An asparagine on a strand of the small ribosomal subunit protein bS16, from a Bacteroidota bacterium, lay against CDR3 of the starting nanobody, while CDR1 and CDR2 faced neighbouring helices. The structures and outcomes below are model predictions, untested by experiment. Numbering runs sequentially along each chain.

Target: MPAIIRLSRHGKKGQAFYHIVVADSRFARDARFIEKIGTYNPRTNPVTVNIKFDRCVDWVSKGAKPSDTMRSILSAQGVMFRSHLQKGVAKGVLTQEQADEKFNKWIADKEVQVNSNKSSTEASRKEAYKKRMAVELTSREARNARRQAKAAAAVPSEETVQVAPQADTSADTSADTPAAEPQA

Starting nanobody: QVQLVESGGGLVQAGGSLRLSCAASGRTFITYSAAWFRQAPGKEREFVAAVAMFGNTEYADSVKGRFTISRDNAKNTVFLQMNSLKPEDTAVYYCAASEEGNYYTDDYEYDYWGQGTQVTVSS

Predicted structure:
Amino acid sequence: MPAIIRLSRHGKKGQAFYHIVVADSRFARDARFIEKIGTYNPRTNPVTVNIKFDRCVDWVSKGAKPSDTMRSILSAQGVMFRSHLQKGVAKGVLTQEQADEKFNKWIADKEVQVNSNKSSTEASRKEAYKKRMAVELTSREARNARRQAKAAAAVPSEETVQVAPQADTSADTSADTPAAEPQA
Amino acid sequence: QVQLVESGGGLVQAGGSLRLSCAASGRTFITYSAAWFRQAPGKEREFVAAVAMFGNTEYADSVKGRFTISRDNAKNTVFLQMNSLKPEDTAVYYCAASEEGNYYTDDYEYDYWGQGTQVTVSS
């Protein structure tokens, strides 16, 4: 059976979203497919993959050929590894229990990696937020210092120095903390 | 095909704790996502917590910091540890599962459901 596993584009122009489908390689890339086995959303960070794992393993084990992009996705999700383990069981090299144990370990290792990546992404977002707030605070302090300097001078200054915005605080951008918005 | 059986519900005083268990049949549960939903009388079923195949989790805002979802793949079991319980947590709690390895927060995305277990929090 010349089955393939490929992405099927859905979503609006500029807002890509994909279905993961199994199709007969003899048919055009129209909407014809045998089975939908998941979704892929490249617009999220990290990208979102959601697959029917056991269905993917079944198709791969029966000789379905993934596209280059799908091979990378299935490998990262553990489909290719699980398929490999099940071949070992069929050959008698592993018991089913041994294969399950190896797969459980792979899942546990992947969980650590996923959590590490999530923490790094959150740290990056927090650092970017801190930088924006620091810049905004510095701008406010500079504005206050200039206001105090003008108040101390006997002669008003007519020359104006632009300091961004507004606002004030935090600018026109709202800080995200409900209790701590300095207003802008 | 997966069958889910919840346990661990009961009556507890406000501020107390309960641990719900959801036992799943079949070797394939390790690759599923799982979630807890709850429904109080006269209210819509609402999302409580979810855990994906790779262990990432999500919580409803109303339970963050008080509830912890976890899974034990060796036992094919998902747990919901509920601490600092409030009367408004009183509901029937349902375990749900999907063949897709990542979780959803909408109940219609889950194909497998348990029978529910009653949790009652007295003030």

The first variant was R27V/I30N/Y32N/E100L. In CDR1, R27 had formed a salt bridge with target D100 and lain near target Q96 and R82, I30 had rested against target N104, and Y32 had grazed target D54. In CDR3, E100 had lain along target N50, I51 and K52, hydrogen-bonding to N50. The short version: likely no change in predicted binding. V27 lost contact, but N30 hydrogen-bonded to target N104 and binder E99 paired with target K52, so gains may have offset losses. The starting design stayed.

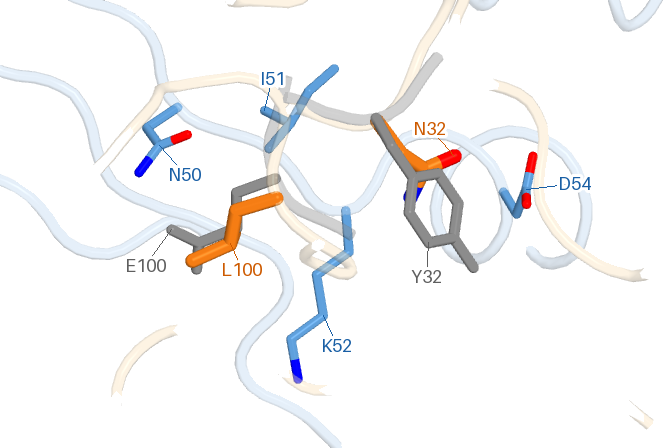
E100L and Y32N near target N50, I51, K52 and D54, with old side chains gray, new ones orange and target residues blue. Here and below, any dashes link polar atoms that lie close in one sampled model; some don't hold up in repeat predictions, and the text doesn't count them.

Y104K replaced a CDR3 tyrosine that had hydrogen-bonded to target N50. Where this mutation was made, predicted affinity was preserved. The lysine only brushed N50, suggesting that the tyrosine's bond was dispensable. It was not kept.

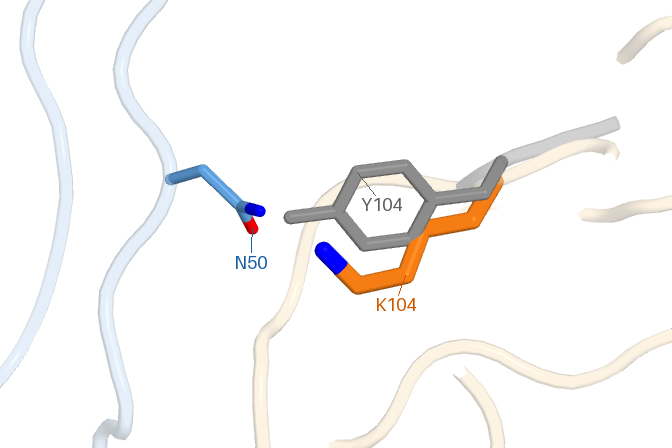
Y104K beside target N50.

E99W/N102D altered CDR3, where E99 had skimmed target I51, K52 and F53, and N102 had made a backbone hydrogen bond to target N50. Per the model, the pair probably lowered affinity sharply, and it was dropped. No reliable complex emerged, leaving the cause unresolved.

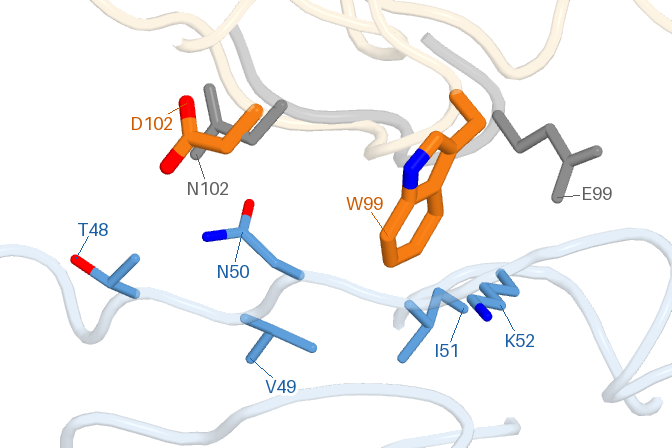
N102D and E99W along target T48 to K52.

R27I/T28E/T31V/E100L replaced R27, with its bridge to target D100; T28, which touched target D54; T31, against target F53 and F103; and E100, bonded to target N50. Note on this set: it weakened predicted affinity and was discarded. V31 and L100 kept their neighbours, but I27 lost contact, and E28 paired with target R82 while approaching target D100. Facing that acidic residue with a glutamate instead of an arginine may have been costly.

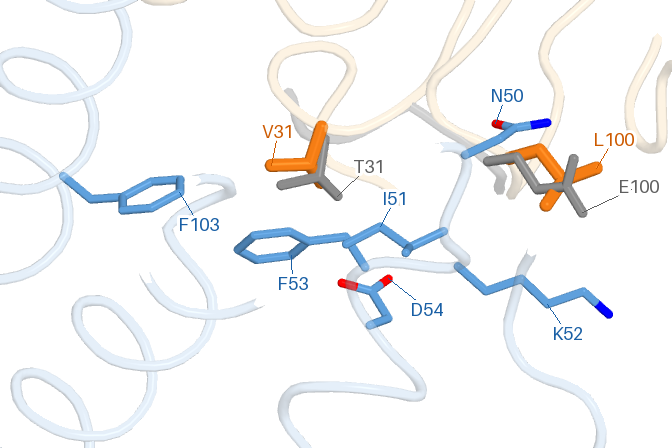
E100L and T31V with target N50 to D54 and F103.

F54D/Y104V removed the CDR2 phenylalanine nestled among target Q77, W106, I107 and K110, along with the tyrosine bonded to target N50. In short, predicted binding was much worse, and the pair was rejected. The model could not place this variant reliably. A carboxylate would plausibly suit that largely nonpolar patch poorly, though the valine could also have contributed.

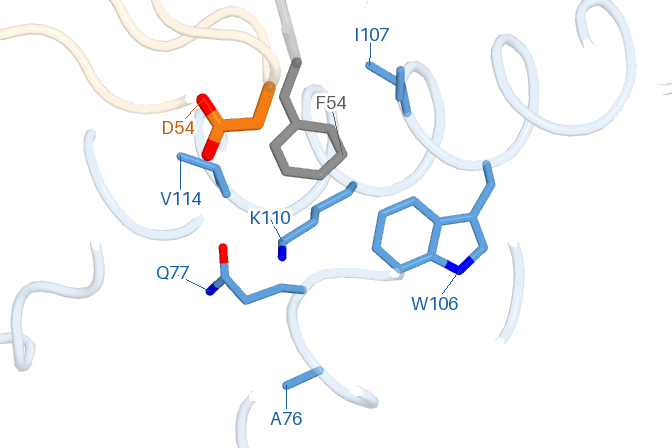
F54D among target Q77, W106, I107 and K110.

T28S/Y104I changed the threonine against target D54 and, again, the tyrosine bonded to target N50. With these mutations, computed affinity fell steeply, so the starting design remained. There was no dependable structure to inspect, and the missing tyrosine bond seemed an insufficient explanation, since Y104K had been tolerated.

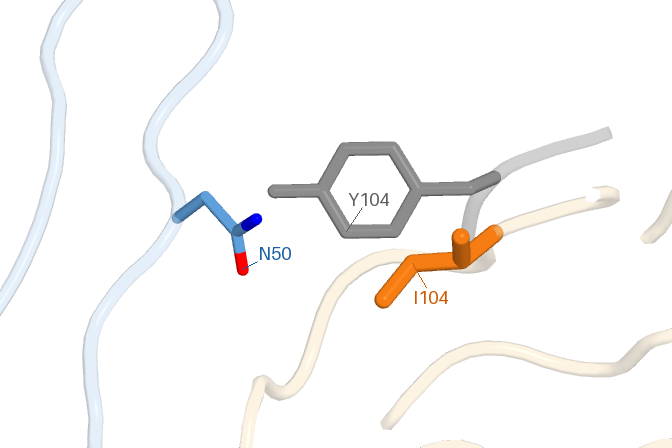
Y104I beside target N50.

E100W replaced only the glutamate that bonded to target N50 and lay along I51 and K52. According to the model, it probably boosted affinity, and it became the best design so far. The tryptophan gave up the hydrogen bond but kept those neighbours and reached target I37 and G38. Its broad ring probably covered strand surface that glutamate and leucine had not reached.

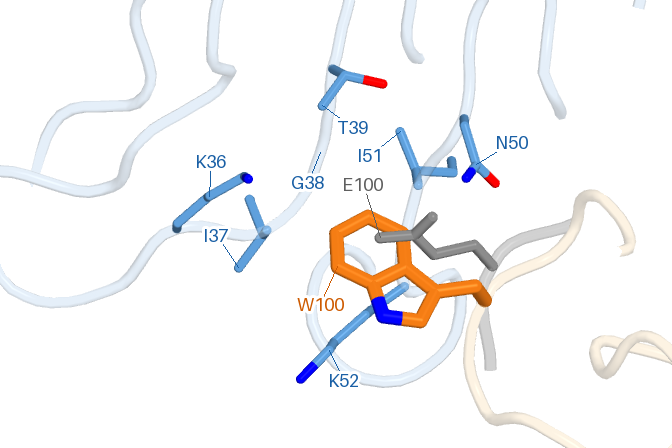
E100W against target I37, G38 and N50 to K52.

I30E/Y32H/E99Y/N102V was built on that design. I30 had touched target F103, Y32 had grazed target D54, E99 had skirted target I51 to F53 and R55, and N102 had bonded to target N50 through its backbone. The note here: predicted affinity was greatly weakened, and the set was dropped. No trustworthy complex formed. Like the earlier E99W/N102D, it put an aromatic at binder position 99, a possible but unisolated cause.

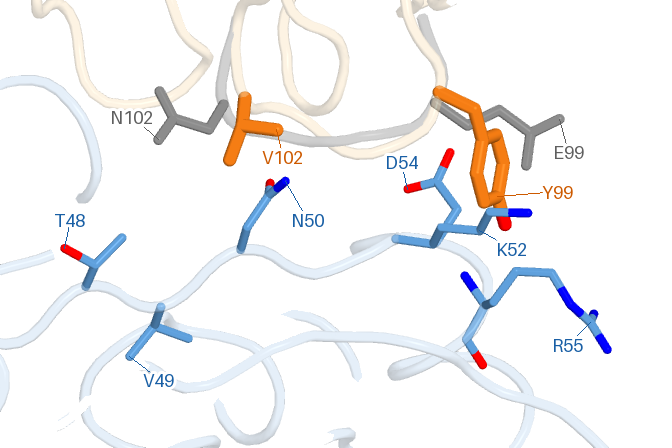
N102V and E99Y near target N50, K52, D54 and R55, with the variant laid onto the earlier design's pose.

E58D shortened a CDR2 side chain that had no lasting target contact. In brief, predicted binding was likely unchanged. The aspartate also stayed clear of the target, although the nanobody shifted and its M53 left target I107. The mutation was not retained.

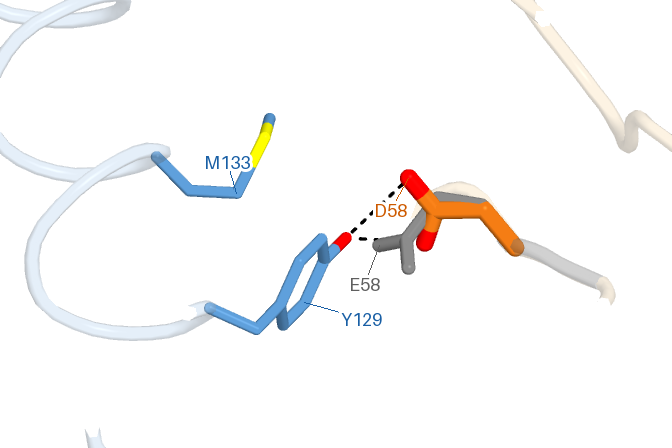
E58D with target Y129 and M133, the old binder laid onto the new pose.

G101T/N102E changed the CDR3 residues whose backbone held the target strand: both bonded to target N50, and G101 also to the backbone of I51. Where this pair was introduced, modelled affinity climbed, giving a new best design so far. The nanobody moved, but those bonds survived. T101 added a hydrogen bond to the I51 backbone and nestled against target I51 and F53, while E102 kept the asparagine's contacts. Threonine's hydroxyl and methyl seem suited to this mixed polar and nonpolar spot, though neither mutation was tried alone.

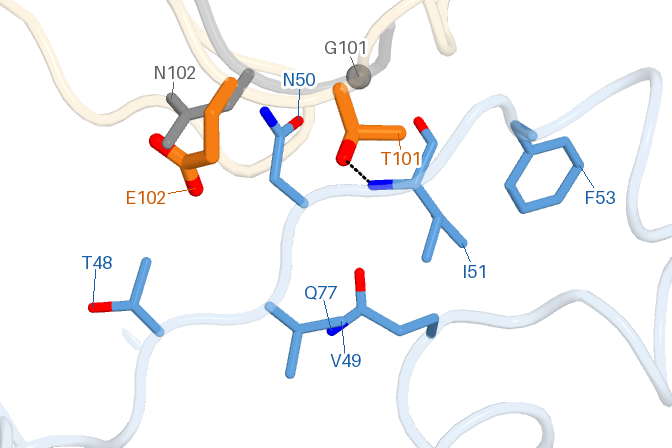
G101T and N102E with target N50, I51, F53 and Q77.

T28S/Y104D followed, with T28 now out of steady contact and Y104 still bonded to target N50. Per the model, it probably did not alter affinity, and it was set aside. Neither new residue held the target, while binder R27 turned to pair with target D54. Tolerance of T28S here cast suspicion on the isoleucine in T28S/Y104I, although the background differed.

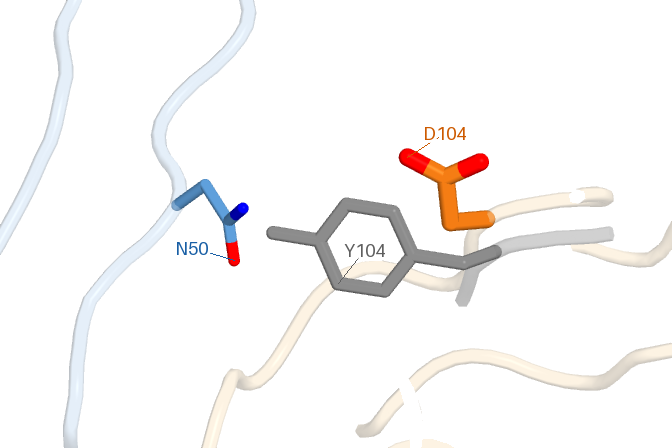
Y104D beside target N50.

R27A/F54L/G55L/N56Y mainly reworked CDR2. R27 had lain by target Q96 and R82, F54 had rested against target Q77, W106 and K110, and G55 and N56 had grazed target E111 and K118, respectively. Note on these mutations: they left predicted affinity as it was, and were not adopted. In a shifted complex, A27 lost contact and L54 kept only target W106, but L55 reached target I107 and E111, and Y56 met target V114. The added helix coverage may have compensated for the smaller leucine.

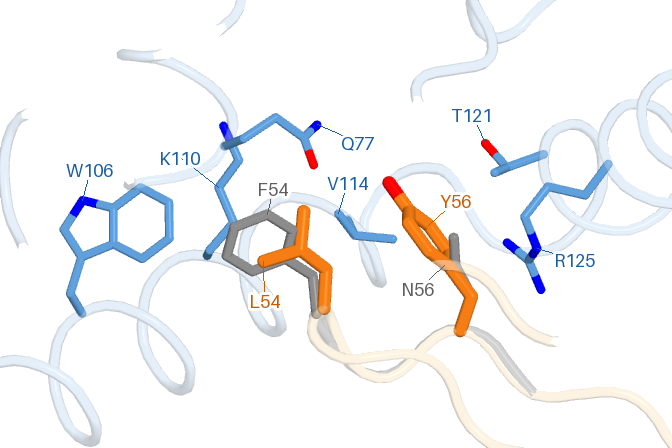
F54L and N56Y with target Q77, W106, K110 and V114, the old binder laid onto the new pose.

Y104D alone removed the tyrosine's hydrogen bond to target N50. The short version was likely no change in predicted binding. The aspartate made no persistent contact, again suggesting that the bond mattered little. The best design so far stood.

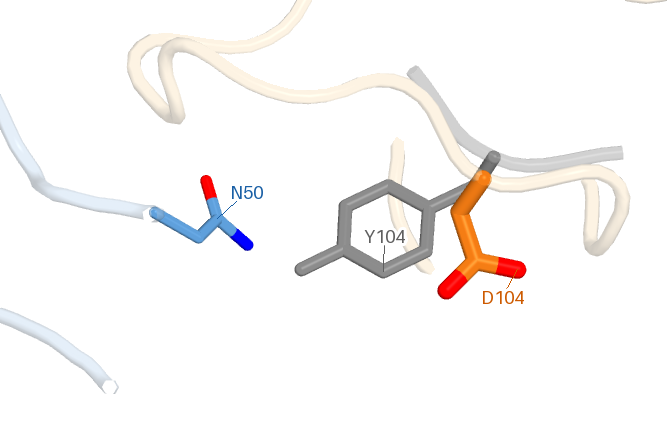
Y104D next to target N50.

I30S/A52S/Y104D/Y108G replaced I30, which lay against target F103, N104 and I107; Y104, bonded to target N50; and A52 in CDR2 and Y108 in CDR3, both without steady contacts. With this set, predicted affinity rose, and all its mutations were carried forward. S30 hydrogen-bonded to target N104, framework N73 settled against that same residue, and R27 paired with target D54. A small polar side chain may have let the helix approach the framework. Y104D alone had been neutral, but the contacts could not reveal what A52S or Y108G contributed.

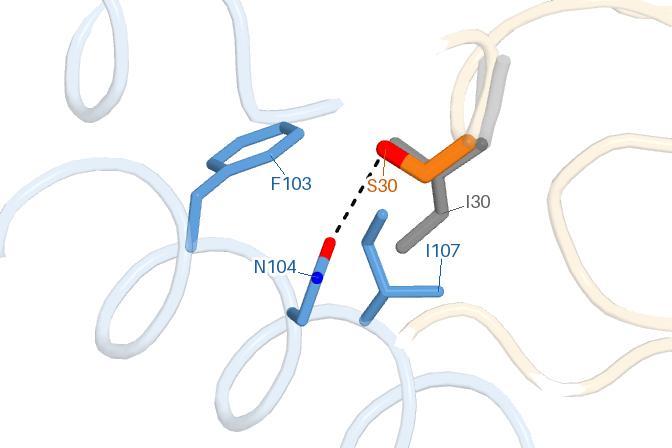
I30S with target F103, N104 and I107.

R27S/S30R/M53L/T101D changed R27, paired with target D54; S30, bonded to target N104; M53, against target F53, F103 and I107; and T101, bonded to target N50 and I51. The model indicated that this probably lowered affinity severely, and it was rejected. No credible complex remained. Crowding by the arginine or a charge beside target F53 could have been responsible, but neither was isolated.

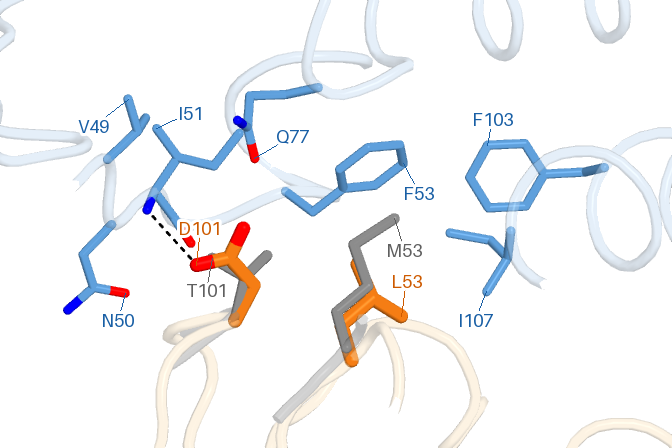
T101D and M53L with target N50, I51, F53, F103 and I107.

The overall best design carried I30S/A52S/E100W/G101T/N102E/Y104D/Y108G. Its predicted binding was far better than the start's, with a confidently modelled interface.

Final nanobody: QVQLVESGGGLVQAGGSLRLSCAASGRTFSTYSAAWFRQAPGKEREFVAAVSMFGNTEYADSVKGRFTISRDNAKNTVFLQMNSLKPEDTAVYYCAASEWTEYDTDDGEYDYWGQGTQVTVSS

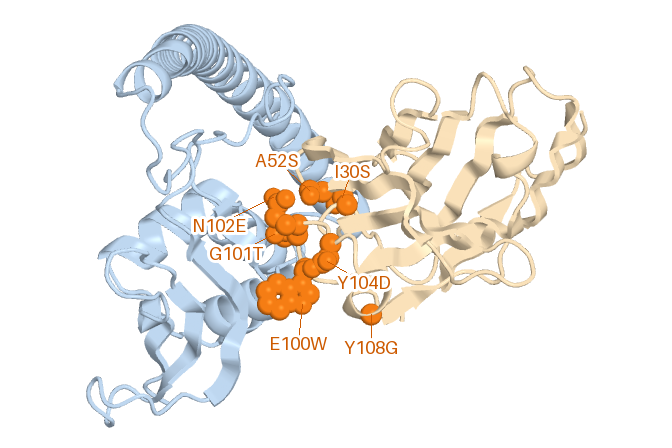
The final complex, with the target pale blue, the binder pale orange and side chains that differ from the start as orange spheres.

The predictions favored a CDR3 whose backbone at 101 and 102 hydrogen-bonded to target N50 and I51, with a large aromatic at 100 reaching target I37 and G38, the only gain traced to a single mutation. Threonine at 101 accompanied by glutamate at 102 was also favored. On the helices, the best design used nonpolar M53 and F54 to cover target F53, F103, W106 and I107, with T31 alongside, a small polar residue at 30 for target N104, and R27 and Y32 for target D54. Binder position 104 accepted lysine or aspartate. The mutations to avoid, all implicated only in combinations, were aromatics at 99, valine or isoleucine at 104, acids at 28, 54 or 101, and long charged side chains at 30.